Redesigning an antibody against a soapwort protein

The surface this antibody Fv covers is made of loops, short stretches of strand and a little helix, with acidic side chains, an arginine and exposed hydrophobic groups close together. It belongs to an RNA ligase/cyclic nucleotide phosphodiesterase family protein from Saponaria officinalis. Every structure and outcome here is a computed prediction, and real binding may differ.

Target sequence: MTTNDAEKYAPFAIWGIPSENVKDRIEIINRALREEFGGPKLDPHLTVVGMTSLTRADALKRFNAACQGLKAYPAHTKGVSIGSSFWQCVYVLLDTNPEVMETSAHCRKHFGYTSDMDTPYMPHMSLLYANLTNEEKQKALEKANALDDQFGDLGFTIDRLELWITDANETLSSWEKVDEFHLQKHCH

Starting antibody: VH: QVQLVESGGGVVQPGRSLRLSCAASGFTLSSYSMHWVRQAPGKGLEWVAVIWKREGKKYYTDSVKGRFTISRDNSKNTLYLQMNTLRAEDTAVYYCARQVYYPLFDNVYSMDVWGKGTTVTVSS VL: DIQMTQSPSSLSASVGDRVTITCRASQSVNFGLNWYQQKPGKAPKLLIYAALLLESGVPSRFSGSGSGTDFTLTISSLQPEDFATYYCQQSFSARLTFGGGTKVEIK

Predicted complex (target, then binder):
Amino acid sequence: MTTNDAEKYAPFAIWGIPSENVKDRIEIINRALREEFGGPKLDPHLTVVGMTSLTRADALKRFNAACQGLKAYPAHTKGVSIGSSFWQCVYVLLDTNPEVMETSAHCRKHFGYTSDMDTPYMPHMSLLYANLTNEEKQKALEKANALDDQFGDLGFTIDRLELWITDANETLSSWEKVDEFHLQKHCH
Amino acid sequence: QVQLVESGGGVVQPGRSLRLSCAASGFTLSSYSMHWVRQAPGKGLEWVAVIWKREGKKYYTDSVKGRFTISRDNSKNTLYLQMNTLRAEDTAVYYCARQVYYPLFDNVYSMDVWGKGTTVTVSS
Amino acid sequence: DIQMTQSPSSLSASVGDRVTITCRASQSVNFGLNWYQQKPGKAPKLLIYAALLLESGVPSRFSGSGSGTDFTLTISSLQPEDFATYYCQQSFSARLTFGGGTKVEIK
């Protein structure tokens, strides 16, 4: 172990990774939306813990500790929506079922957060990152629904978490996967 | 247009009470956490109180706890600061401010809209 | 409470100068750090949120950097309208705190 690795701080996030069929559907929607509206290619994910300033060594330690004993868990989409920022432009909401909410709260505690938040966790998966007008966002929403009209009401499983370095740079060019953990199944 | 307007400041004797008002226009006040921030003459900014949009939870700086009460009336779209047992050190310009949340991060908020302030002077 | 230590308390600079203001938190606030500008007799104005990001309508000569405990506001080329007092403020805790301020004056 070197002191240089322990000293550098980076913005780390924990991502939940949707099942392969859901990833593929997001990629199809994202590609079609980018062709019309622009924006960078995204890697399909659910943010479980947002950007946190940690050293790489500390982030790896906390991530592995958080993942110990965690179970794969169900998720369900709850409509495609539009937001007000580059980072929440067009996205699909997830149902706030107990497992989704409790997994995020558990991982956030390991990353140094409390459960006492002014704004509750809003689980979602982005379909487009872009700076769009409200008229363009409405068109993008209609296109997403036309491309895949069942995507807003779909059950799936999250069985993998990933640790990423992310930042607020809209090119996404500095985003880097650091580690992953495959969650245990409930049944034995 | 989004705007906050404070009122109710004045000159009062120590030990007396005042109620400050902050009228919001252009947005629904109950959809945002709201703050009071004060600035004594020639001094820096000091946070005073917040009322969260979530469940109306309230937090105060220690020097005003037990004496000041933040509240809101959603039907009037107005924020209040009830200031009891006023002291000379409460002399300041009082601002109200709206809080916004930034979803890429956890626990990141700012105060994006401020009122023009109302002056409270506590002197004998 | 989380203490915010801001330095310098004041500085003198000329138009065109590069100005750097620092802010240190007594514990990590991650990215929960904002910068405000205040001119005499006026309300504060948000400049930088989330340590790094420009508020809408803020000139690109302003930038923020840092995370955790150490933060910097930089003005790359000072303009006449930038002579003001600057405050950092943490929002990681429900009990917010401001730095002591940095007054930027004409040299």
């Amino acid at each position: 172990m070197t002191t240089n690795d322990a000293e550098k701080y980076a913005p780390f996030a924990i991502w939940g990774i949707p099942s392969e069929n859901v990833k593929d559907r997001i990629e199809i929607i994202n590609r079609a939306l980018r062709e019309e509206f622009g924006g960078p290619k995204l890697d399909p994910h659910l943010t479980v813990v947002g950007m946190t300033s940690l050293t790489r060594a500390d982030a790896l330690k906390r991530f592995n500790a958080a993942c110990q004993g965690l179970k794969a868990y169900p998720a369900h989409t709850k409509g495609v929506s539009i937001g007000s920022s580059f980072w929440q432009c067009v996205y699909v909401l997830l149902d706030t079922n107990p497992e989704v909410m409790e997994t995020s709260a558990h991982c956030r505690k390991h990353f140094g957060y409390t459960s006492d938040m002014d704004t509750p966790y809003m689980p979602h998966m982005s379909l487009l990152y872009a700076n769009l007008t409200n008229e363009e966002k409405q068109k993008a929403l209609e296109k997403a629904n036309a491309l895949d009209d069942q995507f807003g009401d779909l059950g799936f499983t999250i069985d993998r978490l990933e640790l990423w370095i992310t930042d607020a740079n809209e090119t996404l060019s500095s985003w880097e996967k650091v580690d992953e953990f495959h969650l245990q199944k409930h049944c034995h | 247009q989004v705007q906050l307007v404070e009122s109710g400041g004045g000159v009062v004797q120590p030990g007396r009470s005042l109620r400050l008002s902050c009228a919001a226009s252009g947005f629904t006040l109950s959809s945002y956490s709201m703050h009071w921030v004060r600035q004594a003459p020639g001094k820096g900014l000091e946070w005073v109180a917040v009322i969260w949009k979530r469940e109306g939870k309230k937090y105060y700086t220690d020097s005003v706890k037990g004496r000041f009460t933040i509240s809101r009336d959603n039907s009037k779209n107005t924020l209040y600061l009830q200031m009891n047992t006023l002291r000379a050190e409460d002399t300041a310009v009082y601002y109200c401010a709206r809080q916004v949340y930034y979803p890429l991060f956890d626990n990141v908020y700012s105060m994006d809209v401020w009122g023009k302030g109302t002056t409270v002077t506590v002197s004998s | 409470d989380i203490q915010m230590t801001q330095s310098p308390s004041s500085l003198s600079a000329s138009v065109g100068d590069r100005v750097t203001i620092t802010c240190r938190a007594s514990q990590s606030v991650n990215f929960g750090l904002n910068w405000y500008q205040q001119k005499p007799g006026k309300a504060p104005k948000l400049l930088i949120y989330a340590a790094l990001l420009l508020e809408s309508g803020v000139p690109s000569r302003f930038s923020g950097s840092g995370s955790g405990t150490d933060f910097t506001l930089t003005i790359s080329s000072l303009q006449p309208e930038d002579f003001a007092t600057y405050y950092c403020q943490q929002s990681f805790s429900a009990r917010l705190t401001f730095g002591g301020g940095t007054k930027v004056e004409i040299k």

Numbering runs sequentially along each chain. Antibody residues are labelled heavy or light, and the rest are the target's. Each variant builds on the best design so far and is compared with it.

Does heavy Y109R + light F31E make a better binder? Heavy Y109 rests on D118 and hydrogen-bonds to the T119 backbone, while light F31 covers P11, M51, T52 and S53. No, it is predicted to be poorer. The arginine forms a salt bridge with D118 and the glutamate a hydrogen bond with Y113, but these apparently cannot repay the lost contacts with T119, P11, M51 and T52.

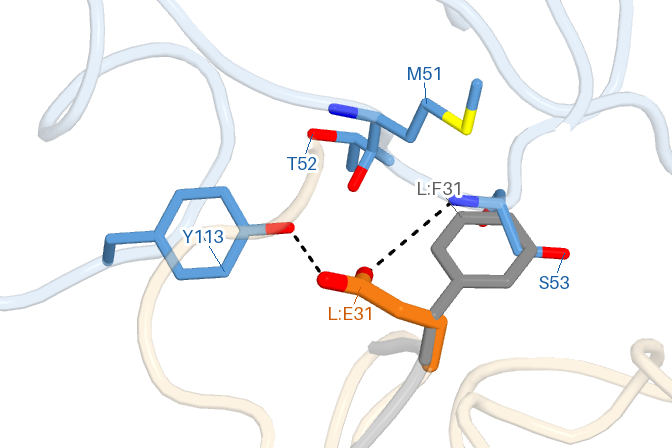
Light F31E near M51, T52, S53 and Y113, with the old binder laid onto the new pose, the old side chain gray, the new one orange and target residues blue. Each close-up shows one of several predicted models, with close polar atoms joined by dashes; some don't hold up in repeat predictions, and the text doesn't count them.

Keep or cut heavy N107Y + light N30S + light F31D? Heavy N107 hydrogen-bonds to R108, and light N30 to Y113 and the S53 backbone, next to light F31. Cut, as predicted binding worsens sharply. The model cannot place this variant reliably, so no substitution can be singled out.

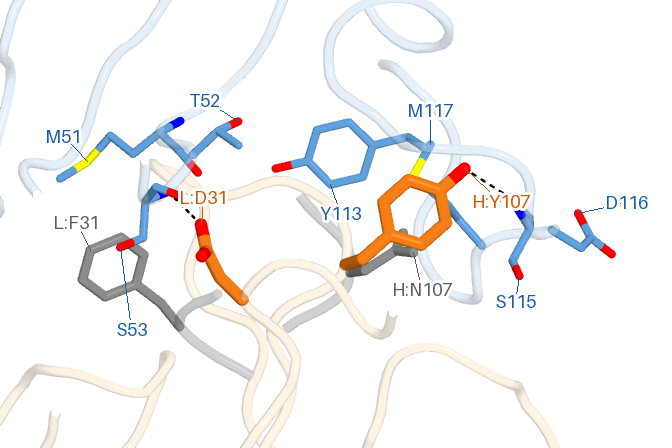
Light F31D and heavy N107Y with M51 to S53, Y113 and S115 to M117.

Does heavy L104I improve recognition? This leucine, in the third heavy-chain binding loop, nestles against M51, W87 and A168. No, predicted recognition is about the same, and the leucine stays. Isoleucine loses A168 but holds M51 and W87, suggesting that a similarly sized hydrophobic group serves as well.

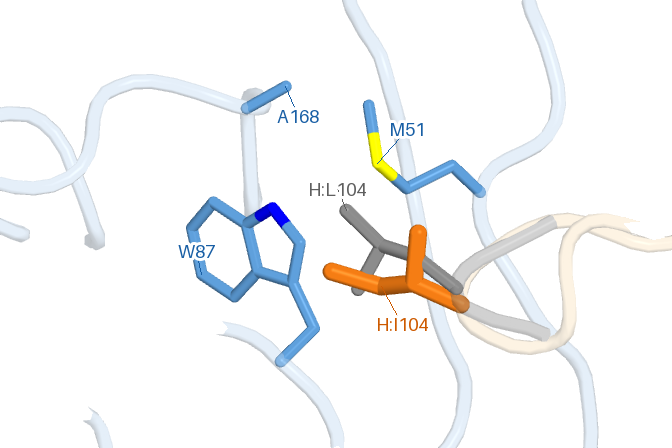
Heavy L104I with M51, W87 and A168.

True or false: heavy S33H + heavy F105Y + light F31G boosts affinity? Heavy S33 hydrogen-bonds to D118, while heavy F105 and light F31 both touch M51. False, predicted affinity falls steeply. The tyrosine still meets M51, but neither histidine nor glycine holds a lasting contact. The antibody shifts and heavy K57 loses its salt bridge with D116, perhaps because two footholds vanish together.

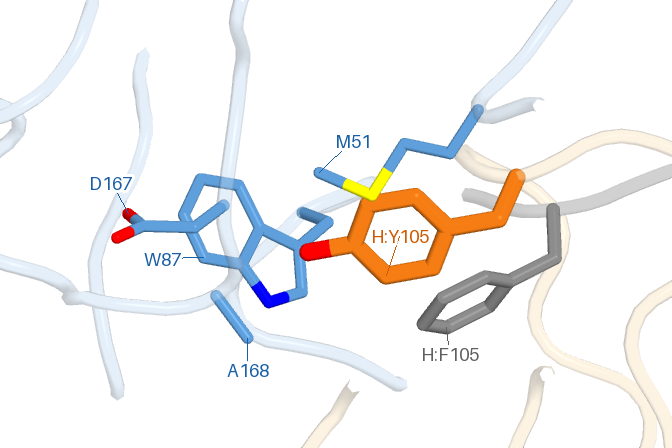
Heavy F105Y with M51, W87, D167 and A168.

Is light F31V, which replaces the ring lying across P11 and M51 to S53, an improvement? No, the model expects a far poorer binder. Valine reaches only S53, and is probably too short to substitute for the ring.

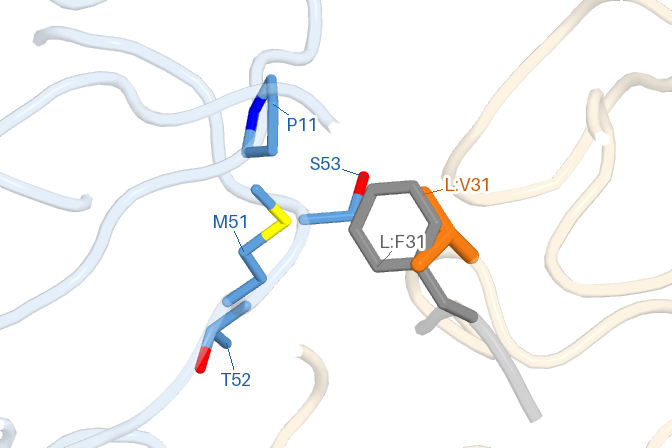
Light F31V with P11, M51, T52 and S53.

What is the call on heavy R54N + light F31R? Heavy R54 touches D118 and hydrogen-bonds to the M117 backbone, and light F31 covers its largely nonpolar patch. Cut, since predicted binding is much worse. No dependable pose emerges, though putting a charge on that patch may be part of the cost.

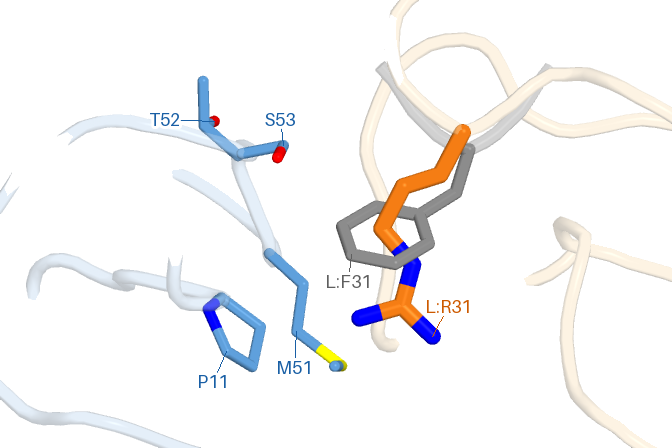
Light F31R with P11, M51, T52 and S53.

Does heavy N107M + heavy Y109R + light L53D sharpen recognition? The original residues meet R108 and Y113, D118 and T119, and A168, respectively. No, predicted recognition drops heavily. The placement is again uncertain, leaving no contacts to explain the result.

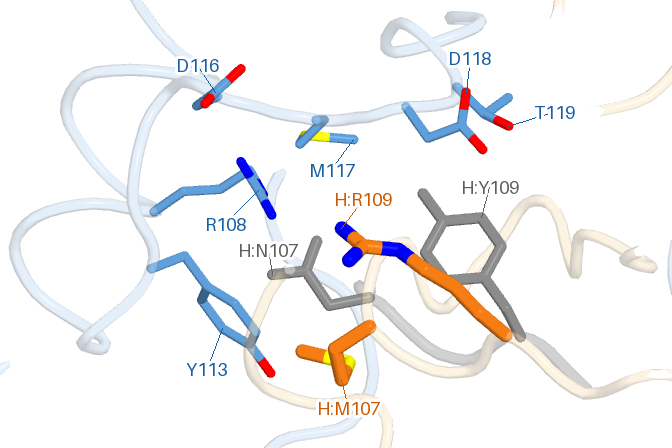
Heavy N107M and heavy Y109R, laid onto the earlier design's pose, with R108, Y113 and D116 to T119.

Would heavy Q99K + light F31L raise affinity? Heavy Q99 hydrogen-bonds to D118, and light F31 spans P11 and M51 to S53. Yes, predicted affinity rises, and both substitutions carry forward. Lysine turns the hydrogen bond into a salt bridge, a natural match for aspartate and a plausible source of the gain, though it is not tested alone. Leucine touches only S53, just as valine does, so contacts do not explain their different fates.

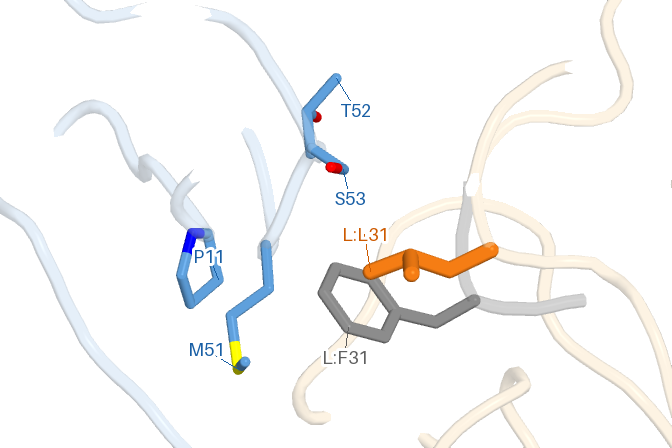
Light F31L with P11, M51, T52 and S53.

Does heavy Y109I give a better binder? The tyrosine lies against D118 and T119 and hydrogen-bonds to the latter's backbone. No, the prediction is a poorer one. Isoleucine only grazes D118, and heavy R54 also lets go of the loop. Tyrosine's reach and hydrogen bonding both seem useful here.

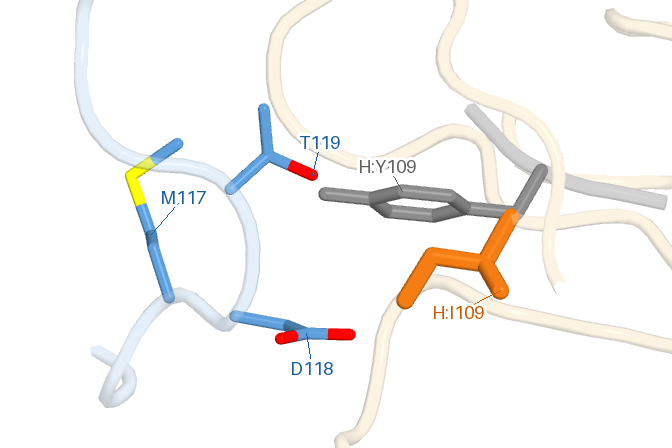
Heavy Y109I with M117, D118 and T119.

Should heavy Y101V + light L31W be kept? Heavy Y101 leans on T119, and light L31 on S53. No, modelled binding worsens greatly. Tryptophan recovers P11, M51 and T52, but valine loses touch with the target, and heavy R54 and heavy K57 lose their holds on D116 to D118. Refilling the patch apparently cannot offset those losses, and the bulky ring may itself contribute.

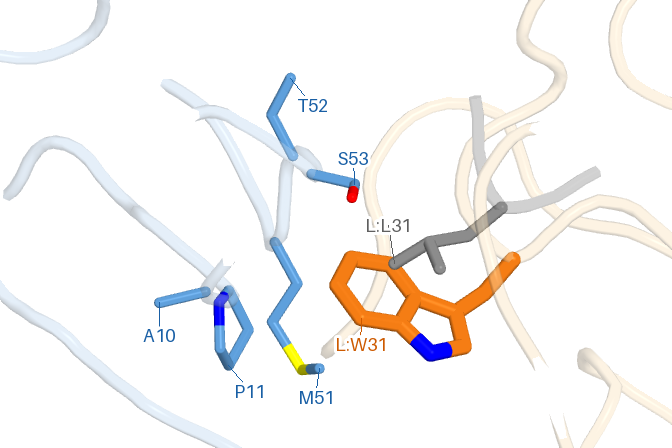
Light L31W with A10, P11, M51, T52 and S53.

Is recognition improved by heavy F105I + heavy Y109D + light L31F? These positions currently touch M51, the D118 and T119 pair, and S53. No, it is predicted to worsen. Isoleucine keeps M51 and phenylalanine regains its old patch, but the aspartate sits near D118, where like charges probably repel. Heavy L104 also loses its contacts with M51, including a backbone hydrogen bond, and with A168.

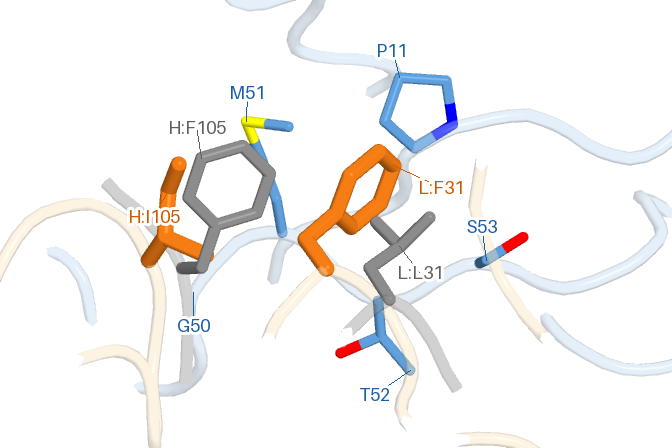
Light L31F and heavy F105I with P11 and G50 to S53.

True or false: heavy W52L + light F92Y + light S93T lifts affinity? Heavy W52 covers D116 to D118, light F92 touches Y113, and light S93 has no stable partner. True, predicted affinity goes up, and all three are adopted. Leucine retains only D118, and threonine brushes S115 and D118. Tyrosine keeps Y113, adds S115 and hydrogen-bonds to the G112 and T114 backbone, which may outweigh the hydrogen bonds that heavy S33 and heavy R54 give up.

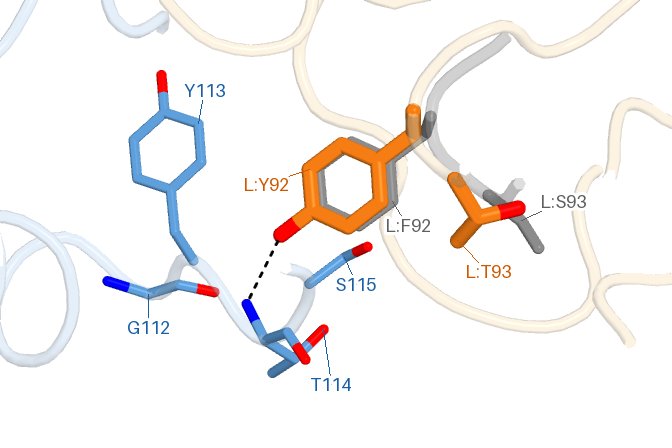
Light F92Y and light S93T with G112, Y113, T114 and S115.

Is heavy Y101M + heavy L104F + heavy F105W a step up? Heavy Y101 now touches M117 and T119, heavy L104 sits among M51, W87 and A168, and heavy F105 meets M51. No, it is predicted to bind far less well. Methionine keeps only T119, while phenylalanine extends to T166, D167 and W175 and tryptophan picks up A168. The contacts offer no clear explanation, but a wider footprint need not mean a better fit.

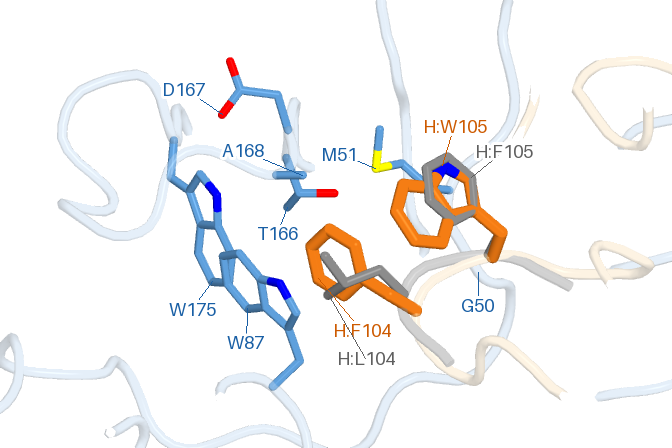
Heavy L104F and heavy F105W with G50, M51, W87, T166 to A168 and W175.

Keep or cut light Y92F, which removes the hydroxyl from the tyrosine bonded to the G112 and T114 backbone? Cut, because predicted binding weakens. Phenylalanine touches only Y113. This isolates the hydroxyl, and suggests that its hydrogen bonds contribute to the earlier gain.

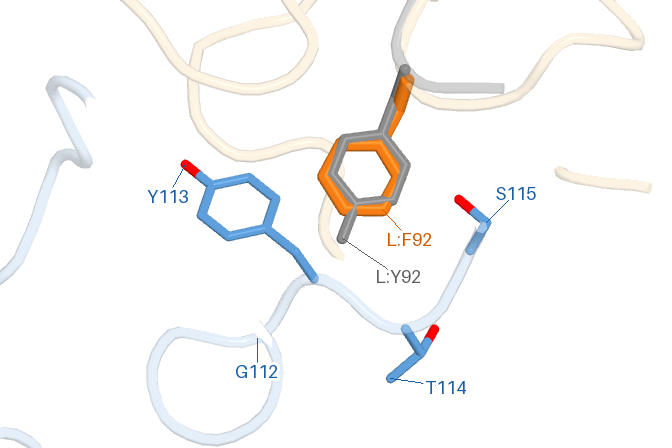
Light Y92F with G112, Y113, T114 and S115.

Does heavy Y101H, replacing the ring against M117 and T119, improve recognition? Yes, predicted recognition improves, and the histidine is kept. It touches only M117. A smaller polar ring may sit more comfortably beside this acidic loop, but the contacts alone do not account for the gain.

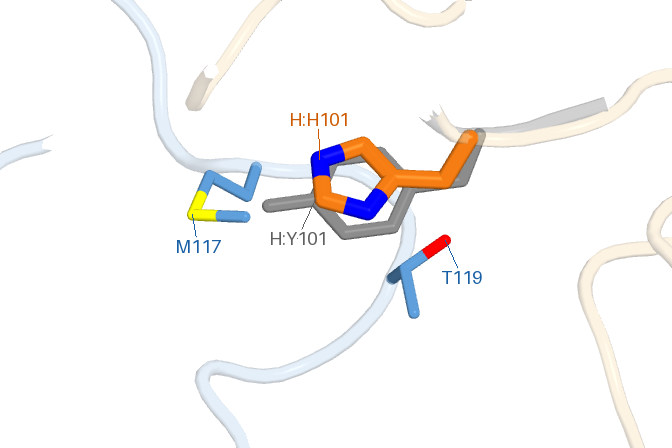
Heavy Y101H with M117 and T119.

The best design overall is therefore heavy W52L + heavy Q99K + heavy Y101H + light F31L + light F92Y + light S93T. It has a confidently modelled interface and is predicted to bind far better than the starting antibody.

Final sequence: VH: QVQLVESGGGVVQPGRSLRLSCAASGFTLSSYSMHWVRQAPGKGLEWVAVILKREGKKYYTDSVKGRFTISRDNSKNTLYLQMNTLRAEDTAVYYCARKVHYPLFDNVYSMDVWGKGTTVTVSS VL: DIQMTQSPSSLSASVGDRVTITCRASQSVNLGLNWYQQKPGKAPKLLIYAALLLESGVPSRFSGSGSGTDFTLTISSLQPEDFATYYCQQSYTARLTFGGGTKVEIK

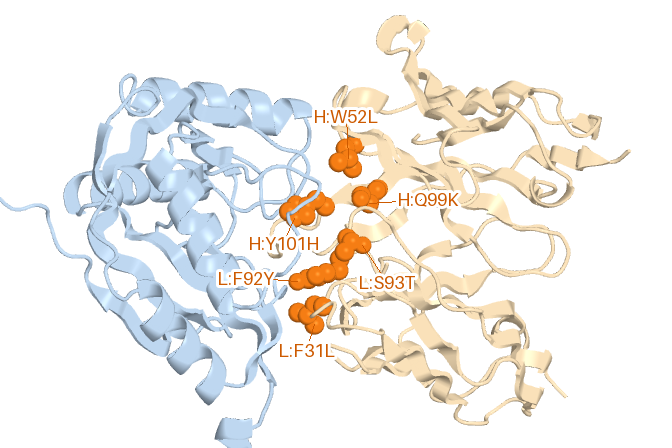
The whole final complex, with the target pale blue, the binder pale orange and side chains that differ from the start as orange spheres.

For this target, the predictions favor surrounding D118 with a lysine at heavy 99 and a tyrosine at heavy 109, which also bonds to the loop's backbone. They favor histidine at heavy 101 against M117, and tyrosine at light 92, where the hydroxyl reaches T114. The M51 and W87 patch suits a medium-sized hydrophobic residue at heavy 104, with heavy F105 alongside. Heavy D106 and heavy N107 supply polar partners for R108, as light N30 and light S67 do for S53, though none of these is tested alone.

At light 31, leucine or phenylalanine looks suitable, while valine is disfavored. The predictions also argue against isoleucine at heavy 109. On the weaker evidence of combined substitutions, they discourage charge or glycine at light 31, an acid facing D118, and larger rings at heavy 104 and heavy 105.